# Reading an Antibody Interface with a Nocardia Carrier Protein

Target, a carrier domain-containing protein from Nocardia, possibly a single domain of it: MNRAEVVAEIFALIKRFLPEYEGGNDESISFTAAGVDSLTTVDLIVASESKFGVEIPDTELPKLTTVSDLADYVMQHESDESGAA

Starting antibody Fv: VH: EVQLVQSGAEVKKPGSSVKVSCKASGYRVGLYISHWVRQAPGQSLEWIGYINPRLGKLDYNQKFKNRATLTVDNPTNTAYMELSSLRSEDTAFYYCVNITIESSYWGQGTLVTVSS VL: DIQLTQSPSTLSASVGDRVTITCRASESISANLKNRRTWFQQKPGKAPKLLMYATSILASGVPSRFSGSGSGTEFTLTISSLQPDDFATYYCQQNYNDRLSFGQGTKVEVK

Predicted starting complex, target first:
């Protein structure tokens, strides 16, 4: 996937878990400001790992505060599809 | 498959403490919000508190705020609930629970009996 | 904290009956709380089982005779035609800022 496609898929996941999401596609928005609370974040991270074939270690989770952060992480690690699961 | 396996039943005297473990497999305990819920025999479900290891946040039902302690040990993938100053009314099944938007995962329950 | 009150506390019914269980929250629902409202089914000796999430979405493997609705402070669980497997205790649950509230339960028993 290219980065634009990754960003689009992340917003698709946000809309899946927040059906009333009415924000745009601004990837720089924080998850908190988008209405992605701690519960929604869990579902988003788990679904992102599955969708993109990446592993997100506990040490990386606190650093992923925006859609842009998550997309950058995915782009950096998408070629590493090791058995994270 | 996701599993939550709790420590075994305990019999305690009033005034003592109990620490219940909840070992997760099939997911990382550090990602999920771990809840603890209890149910006295024949009674309703009662929420004790949560711990969010990812954000370093936790909170308790006010009823338990001064007696309950929730922790997570990432290396062992295990959550813990400790309840101190036990009373007979603390006799209950204690459950660790991870509730997501689309799913719930419950441990098998741990019976804690408090009797003199 | 938000209090959830279920009605009725006990419901006697026969196979084939339509049953409705109501859950009322003590405070109004803000944005996204629709996907924080959940129903559990519990049978004796077992942990509660997820029945319905996001107010109206059936969990995997739950038969279509179950349905849910609600808005504001009130949400309901309906069983359109009660079956023998449905005699159980039902709990509503709401998650607000990671704090869980449970209704007191509704026992559905054989008439």
């Amino acid at each position: 996937m290219n980065r634009a496609e990754v960003v689009a898929e992340i917003f698709a996941l946000i809309k899946r878990f927040l059906p009333e999401y009415e924000g745009g596609n601004d990837e720089s928005i924080s998850f908190t400001a988008a209405g992605v609370d701690s519960l929604t974040t869990v579902d988003l991270i788990v679904a992102s790992e599955s969708k993109f074939g990446v592993e997100i270690p506990d040490t990386e989770l606190p650093k992923l505060t925006t859609v842009s952060d998550l997309a950058d992480y995915v782009m950096q690690h998408e070629s590493d599809e090791s058995g994270a699961a | 498959e996701v599993q939550l396996v709790q420590s075994g039943a305990e019999v305690k005297k009033p005034g003592s403490s109990v620490k219940v473990s909840c070992k997760a497999s099939g997911y990382r305990v550090g990602l999920y919000i771990s809840h603890w819920v209890r149910q006295a025999p024949g009674q309703s479900l009662e929420w004790i508190g949560y711990i969010n290891p990812r954000l370093g946040k936790l909170d308790y039902n006010q009823k338990f705020k001064n007696r309950a302690t929730l922790t997570v040990d990432n290396p062992t993938n295990t959550a813990y609930m400790e309840l101190s100053s036990l009373r007979s009314e603390d006799t209950a099944f204690y459950y660790c629970v991870n509730i997501t938007i689309e799913s719930s995962y419950w441990g098998q329950g741990t019976l804690v009996t408090v009797s003199s | 904290d938000i209090q959830l009150t279920q009605s009725p506390s006990t419901l006697s019914a026969s196979v084939g009956d339509r049953v409705t269980i109501t859950c009322r929250a003590s405070e109004s629902i803000s944005a996204n709380l629709k996907n924080r409202r959940t129903w559990f089914q519990q049978k004796p000796g077992k942990a509660p089982k997820l029945l319905m999430y996001a107010t109206s979405i059936l969990a995997s493997g739950v038969p279509s005779r179950f349905s849910g609705s609600g808005s504001g402070t009130e949400f309901t669980l309906t069983i359109s035609s009660l079956q023998p497997d449905d005699f159980a205790t039902y709990y509503c649950q709401q998650n607000y800022n990671d704090r869980l509230s449970f209704g007191q339960g509704t026992k559905v028993e054989v008439k």

The site includes a hydrophobic stretch of target Phe17, Leu39, Val42, Ile45, Val46 and Leu61, accompanied by acidic Glu20, Asp37, Asp43, Glu49 and Asp58 and by basic Arg16. Antibody residues are marked heavy or light and numbered sequentially along each chain.

All structures and binding outcomes here come from computation, not measurement. Each step mutates the running best, initially the starting design.

## Heavy leucine 31 to alanine and isoleucine 101 to valine

Does introducing heavy Ala31 and Val101 affect binding?

Prediction: It seems to, and binding improves.

In CDR-H1, heavy Leu31 rests against target Ile45 and Leu61, whereas alanine only grazes Val42 and Val46. In CDR-H3, valine gives up target Thr40 but keeps Phe17, Leu39 and a backbone hydrogen bond to Asp43.

Elsewhere, heavy Arg28 loses its links to target Glu49, Ile56 and Asp58, while heavy Arg54 gains a salt bridge to Glu49 and heavy Ile33 meets target Leu39 and Val42. Smaller side chains may let the interface resettle, though neither mutation is tested alone. Both carry forward.

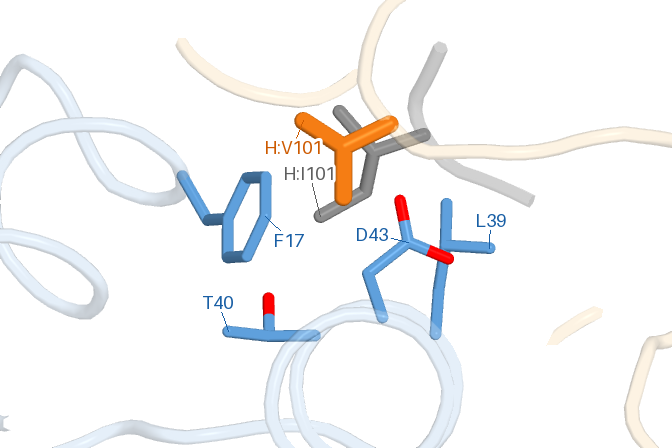
Heavy isoleucine 101 (gray) to valine (orange), with target Phe17, Leu39, Thr40 and Asp43 (blue). Only one of the repeated predictions is pictured each time, with dashes for its possible hydrogen bonds; the text follows the consensus of the predictions, so the two can differ.

## Light lysine 34 to arginine and aspartate 98 to asparagine

How does binding shift, if at all, with light Arg34 and Asn98?

Prediction: It shifts sharply downward.

In the running best, light Lys34 in CDR-L1 lies against target Glu20, and light Asp98 in CDR-L3 hydrogen-bonds to target Ser38. The variant cannot be placed reliably, so no new contacts explain the drop. Neither mutation is kept.

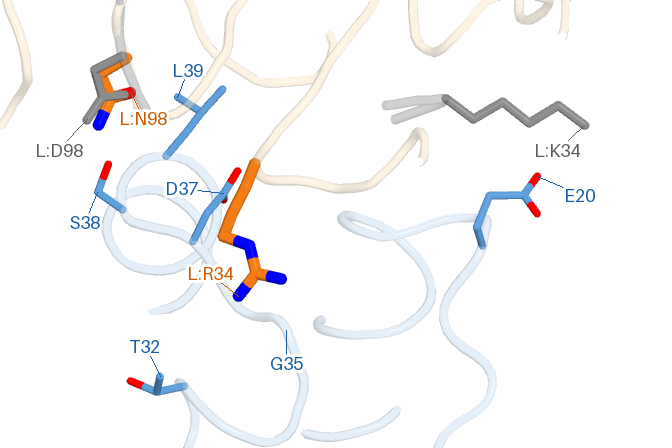
Light lysine 34 to arginine and aspartate 98 to asparagine, overlaid on the earlier pose near target Glu20, Asp37 and Ser38.

## Heavy lysine 57 to glutamine and light lysine 34 to arginine

Does the variant with heavy Gln57 and light Arg34 outperform the running best?

Prediction: No, it underperforms badly.

Heavy Lys57 in CDR-H2 has no consistent target partner to lose, and the variant's binding mode is again uncertain. Suspicion falls on light Arg34, which this step shares with the previous one. The running best stands.

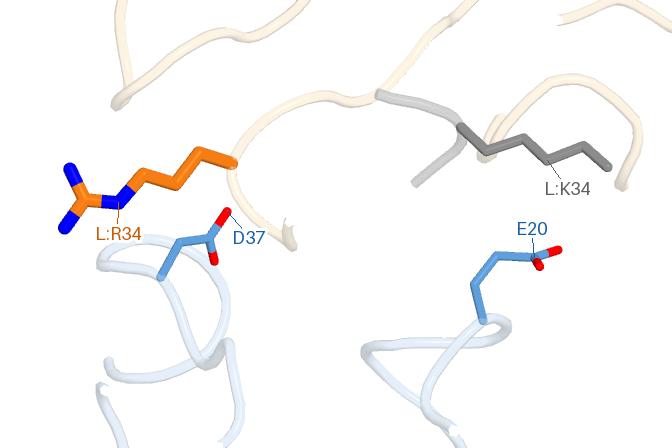
Light lysine 34 to arginine, overlaid on the earlier pose near target Glu20 and Asp37.

## Heavy arginine 54 to histidine, heavy isoleucine 99 to valine and light asparagine 32 to threonine

What is your verdict on heavy His54 and Val99 with light Thr32: tighter, looser or the same?

Prediction: Looser.

Heavy Arg54 in CDR-H2 pairs with target Glu49 and Asp58 and hydrogen-bonds to the Ile56 backbone. Histidine, shorter and mostly neutral, touches only hydrophobic Val42, Ile45 and Leu61. Heavy Arg28 takes over the acids, apparently without making up the difference.

Heavy residue 99 still meets target Leu39, and light residue 32 stays marginal. Losing the arginine is therefore the likeliest cause, though heavy Leu55 and light Asn35 also lose contacts. Nothing carries forward.

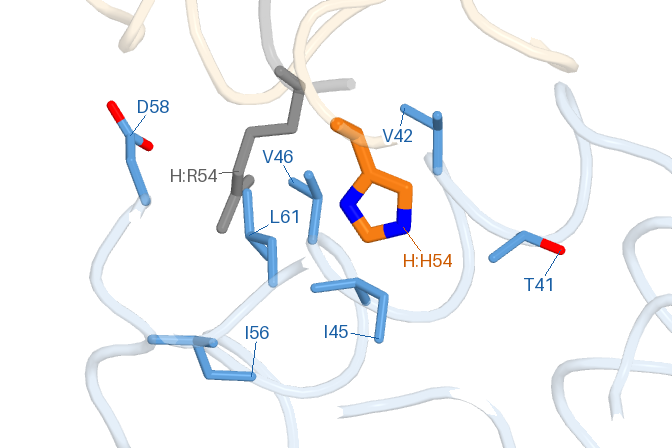
Heavy arginine 54 to histidine, with target Val42, Ile45, Asp58 and Leu61.

## Light lysine 34 to arginine

What affinity change do you expect from light Arg34 alone?

Prediction: A large decrease.

Arginine preserves the positive charge that lysine holds beside target Glu20, yet no dependable pose emerges, and the contacts do not say why. In this background, the mutation could by itself account for both earlier drops involving it. Lysine stays.

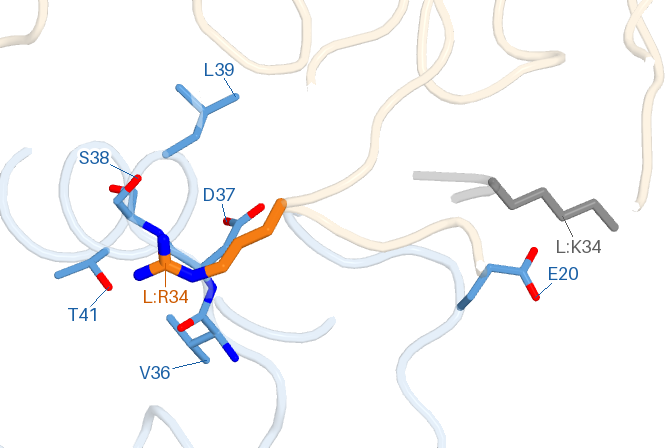
Light lysine 34 to arginine, overlaid on the earlier pose near target Glu20, Asp37 and Leu39.

## Heavy asparagine 52 to alanine, heavy valine 101 to threonine and light aspartate 98 to asparagine

In your view, do heavy Ala52 and Thr101 with light Asn98 make the antibody stick better?

Prediction: Yes, they improve binding.

Heavy Asn52 in CDR-H2 only brushes target Ser38 and Val42, and alanine makes no lasting contact. Heavy Thr101, similar in shape to valine, retains its contacts and adds a hydroxyl hydrogen bond to target Asp43. Light Asn98 keeps the bond to target Ser38 while removing a negative charge near Asp37.

Any of these could contribute, and together they outweigh contacts lost by heavy Leu55 and light Asn35. All three join the running best.

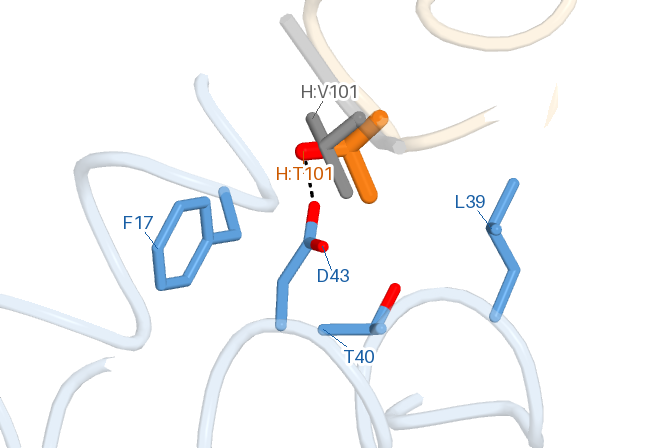
Heavy valine 101 to threonine, with target Phe17, Leu39, Thr40 and Asp43.

## Light lysine 34 to glutamate

Does reversing the charge with light Glu34 affect binding?

Prediction: It doesn't appear to.

Lysine's contact with target Glu20 disappears, as one might expect between two acids. That contact seems to contribute little. The running best keeps lysine.

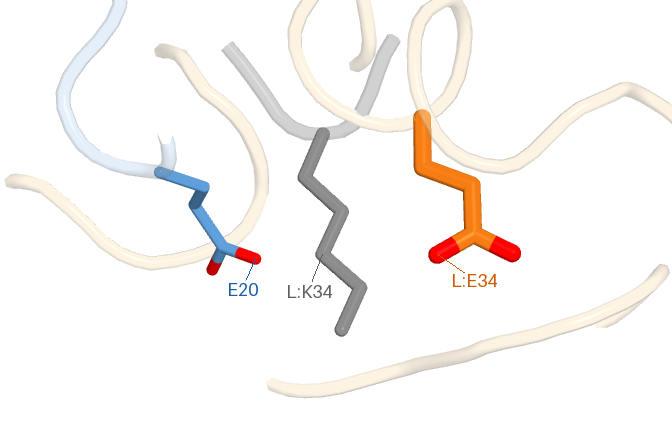
Light lysine 34 to glutamate, with target Glu20.

## Heavy alanine 31 to isoleucine, arginine 54 to methionine and threonine 101 to methionine

Which way, if either, does binding shift with heavy Ile31, Met54 and Met101?

Prediction: It shifts far downward.

Without a trustworthy pose, we can reason only from what is removed. Methionine can reproduce neither heavy Arg54's salt bridges to target Glu49 and Asp58 nor heavy Thr101's hydroxyl bond to target Asp43. Isoleucine also restores bulk at heavy 31. These effects cannot be separated, and all three mutations are dropped.

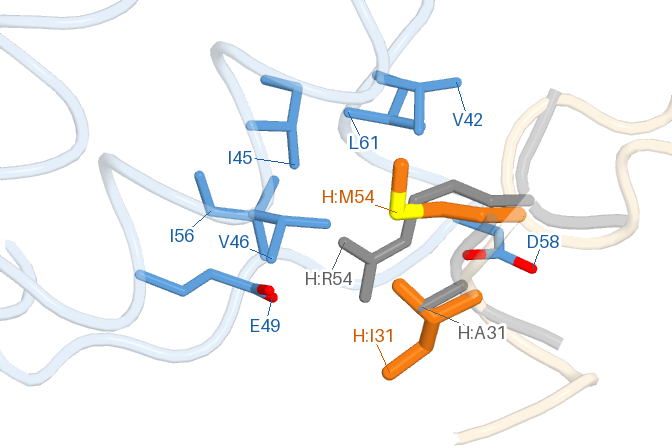
Heavy arginine 54 to methionine and alanine 31 to isoleucine, overlaid on the earlier pose near target Val46, Glu49 and Asp58.

## Heavy threonine 100 to tyrosine and light asparagine 32 to glutamine

Does the variant with heavy Tyr100 and light Gln32 outperform the running best?

Prediction: No, it falls far short.

Both positions remain peripheral: heavy 100 skims target Leu39 and Asp43 as before, and light 32 trades a faint contact with target Gly35 for one with Asp37. However, heavy Thr101 loses its packing against Leu39 and Asp43. The bulky tyrosine may displace its neighbour, although glutamine could share the blame. Neither is kept.

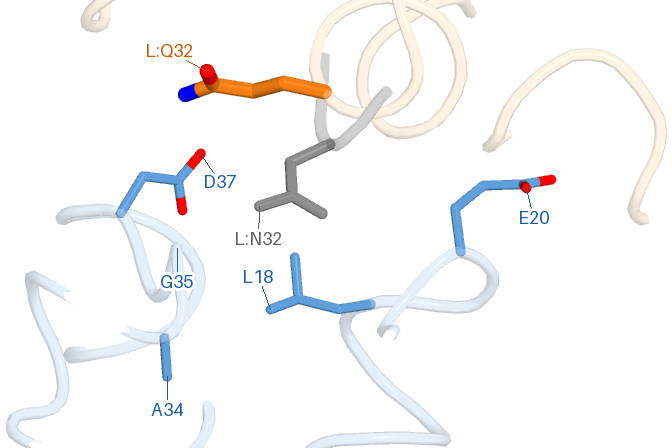
Light asparagine 32 to glutamine, with target Leu18, Gly35 and Asp37.

## Heavy leucine 55 to alanine, heavy threonine 101 to asparagine and light arginine 36 to lysine

Is binding tighter, looser or the same with heavy Ala55 and Asn101 plus light Lys36?

Prediction: Much looser.

All three mutations alter contact residues. Heavy Leu55 covers target Ser38 and Val42, and heavy Thr101 nestles among target Phe17, Leu39 and Asp43. Light Arg36 forms a salt bridge to target Asp37 and a hydrogen bond to Thr40, a combination lysine may struggle to reproduce. The variant has no convincing placement, so the cause remains open and the running best stands.

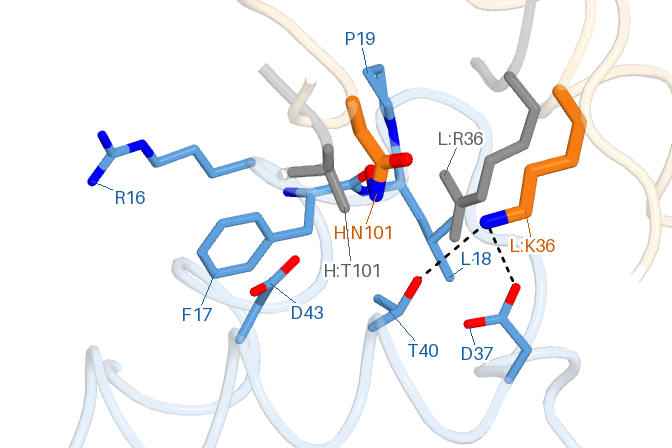
Heavy threonine 101 to asparagine and light arginine 36 to lysine, with target Phe17, Asp37, Thr40 and Asp43.

## Heavy arginine 54 to histidine and threonine 101 to valine

What is the expected affinity change with heavy His54 and Val101?

Prediction: A large decrease.

The pair removes the charge facing target Glu49 and Asp58 and the hydroxyl facing Asp43, and the pose becomes unreliable. The earlier decline with histidine points toward heavy 54, without isolating it. Both mutations are discarded.

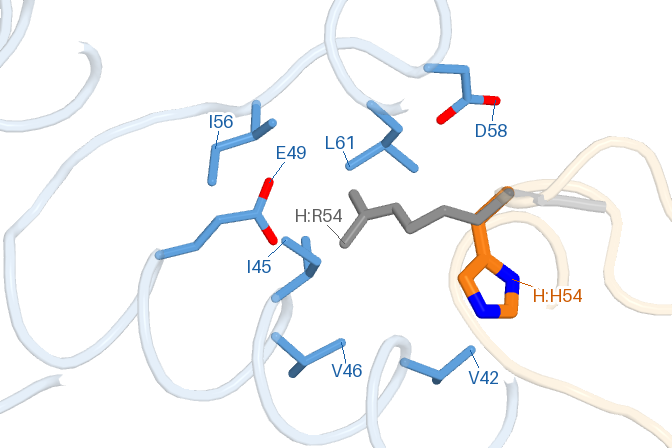
Heavy arginine 54 to histidine, overlaid on the earlier pose near target Glu49, Asp58 and Leu61.

## Heavy threonine 101 to valine and light asparagine 98 to aspartate

Would you say that returning to heavy Val101 and light Asp98 makes the antibody stick better?

Prediction: No, binding stays roughly where it is.

Valine loses the side-chain bond to target Asp43 but preserves the packing and backbone bond. Aspartate still bonds to target Ser38, despite the like charge of nearby Asp37. New contacts from heavy Ile33 and Lys57 to Ser38 may compensate.

Of the three mutations adopted together, only heavy Ala52 remains in this variant, suggesting it matters more than its lack of contacts implies. The running best retains heavy Thr101 and light Asn98.

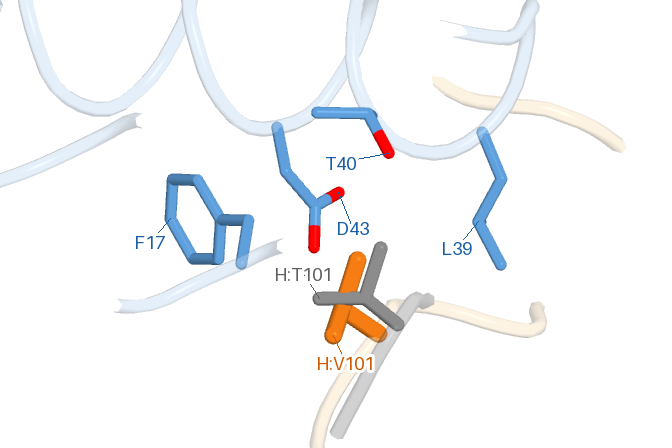
Heavy threonine 101 to valine, with target Phe17, Leu39, Thr40 and Asp43.

## Light lysine 34 to arginine

Does light Arg34 affect binding in the present running best?

Prediction: It seems to, and this time binding improves.

Where lysine merely lies against target Glu20, arginine adds a salt bridge. Its loop neighbours also engage: light Asn35 meets target Leu18 and bonds to the Glu20 backbone, while light Arg36 bonds to the backbone of target Phe17.

Why the reversal? The background now contains heavy Ala52, heavy Thr101 and light Asn98. Since Asn98 alone does not rescue arginine, one or both heavy mutations probably allow it to fit. Light Arg34 carries forward.

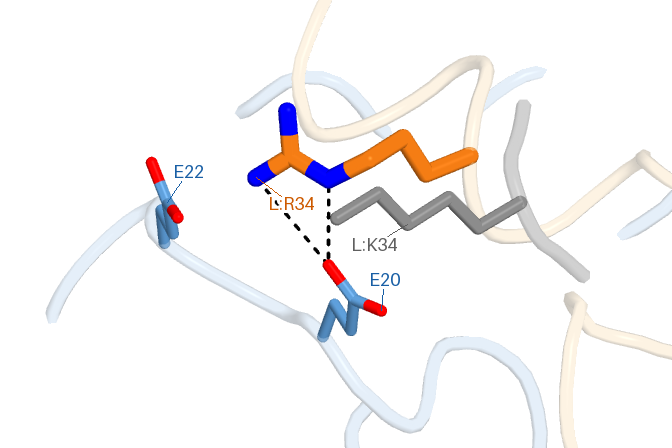
Light lysine 34 to arginine, with target Glu20 and Glu22.

## Heavy threonine 101 to asparagine

Can you tell how binding shifts, if at all, with heavy Asn101?

Prediction: It shifts steeply downward.

Asparagine keeps the hydrogen bonds to target Asp43 and adds one to Thr40. However, it no longer fits closely against Asp43, and light Arg36 loses its bond to target Phe17. Threonine's compact, branched shape may matter more than extra hydrogen bonding. Threonine stays.

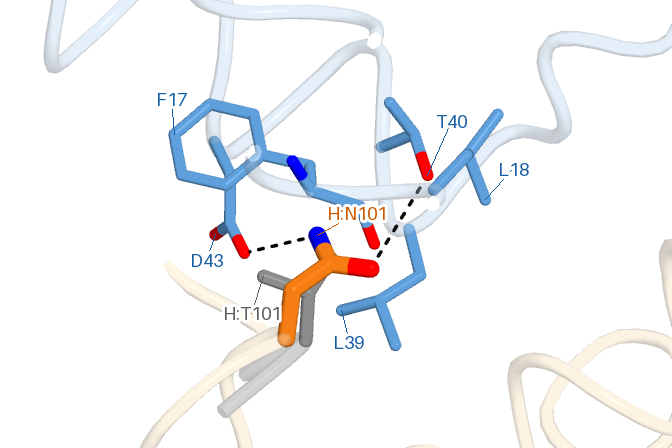
Heavy threonine 101 to asparagine, with target Phe17, Leu39, Thr40 and Asp43.

## Heavy leucine 55 to phenylalanine and threonine 101 to asparagine

Does the variant with heavy Phe55 and Asn101 outperform the running best?

Prediction: No, it underperforms by a wide margin.

Phenylalanine extends beyond target Val42 to Thr41 and Leu61. Asparagine again bonds to target Thr40 and here retains the Asp43 packing, so losing that packing cannot explain both drops. Light Arg36 again loses its bond to target Phe17. Asparagine is the likely liability, though the contacts hardly explain so large a fall. Neither mutation is kept.

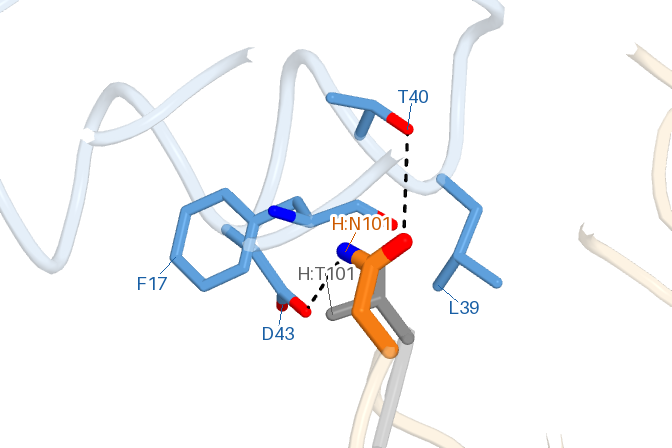
Heavy threonine 101 to asparagine, beside target Phe17, Leu39, Thr40 and Asp43.

## What this target wants from a binder

The best design overall: VH: EVQLVQSGAEVKKPGSSVKVSCKASGYRVGAYISHWVRQAPGQSLEWIGYIAPRLGKLDYNQKFKNRATLTVDNPTNTAYMELSSLRSEDTAFYYCVNITTESSYWGQGTLVTVSS VL: DIQLTQSPSTLSASVGDRVTITCRASESISANLRNRRTWFQQKPGKAPKLLMYATSILASGVPSRFSGSGSGTEFTLTISSLQPDDFATYYCQQNYNNRLSFGQGTKVEVK

It carries heavy Ala31, Ala52 and Thr101 with light Arg34 and Asn98. It is predicted to bind far better than the start, through a confidently modelled interface.

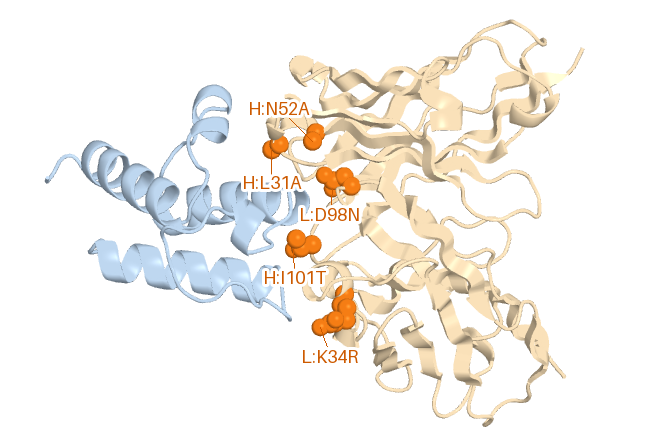
The final complex, with the target pale blue, the antibody pale orange and side chains differing from the start as orange spheres.

The predictions favor arginines facing the target's acids: heavy 54 at Glu49 and Asp58, light 36 at Asp37, and light 34 at Glu20, the last only in a background with heavy Ala52 and Thr101. Heavy Glu102 supplies the opposite charge for target Arg16.

At heavy 101 they favor a small, beta-branched residue, threonine or valine, against target Phe17, Leu39 and Asp43. Heavy Tyr32, Ile33 and Leu55 provide hydrophobic cover for target Leu39, Val42 and Val46, while either asparagine or aspartate at light 98 bonds to target Ser38. Small residues at heavy 31 and 52 accompany the gains.

They disfavor asparagine at heavy 101 and, on evidence from combined mutations, replacing heavy Arg54 or light Arg36 or putting a bulky ring at heavy 100. Additional contacts do not guarantee better predicted binding, and a mutation's effect can reverse when the rest of the antibody changes.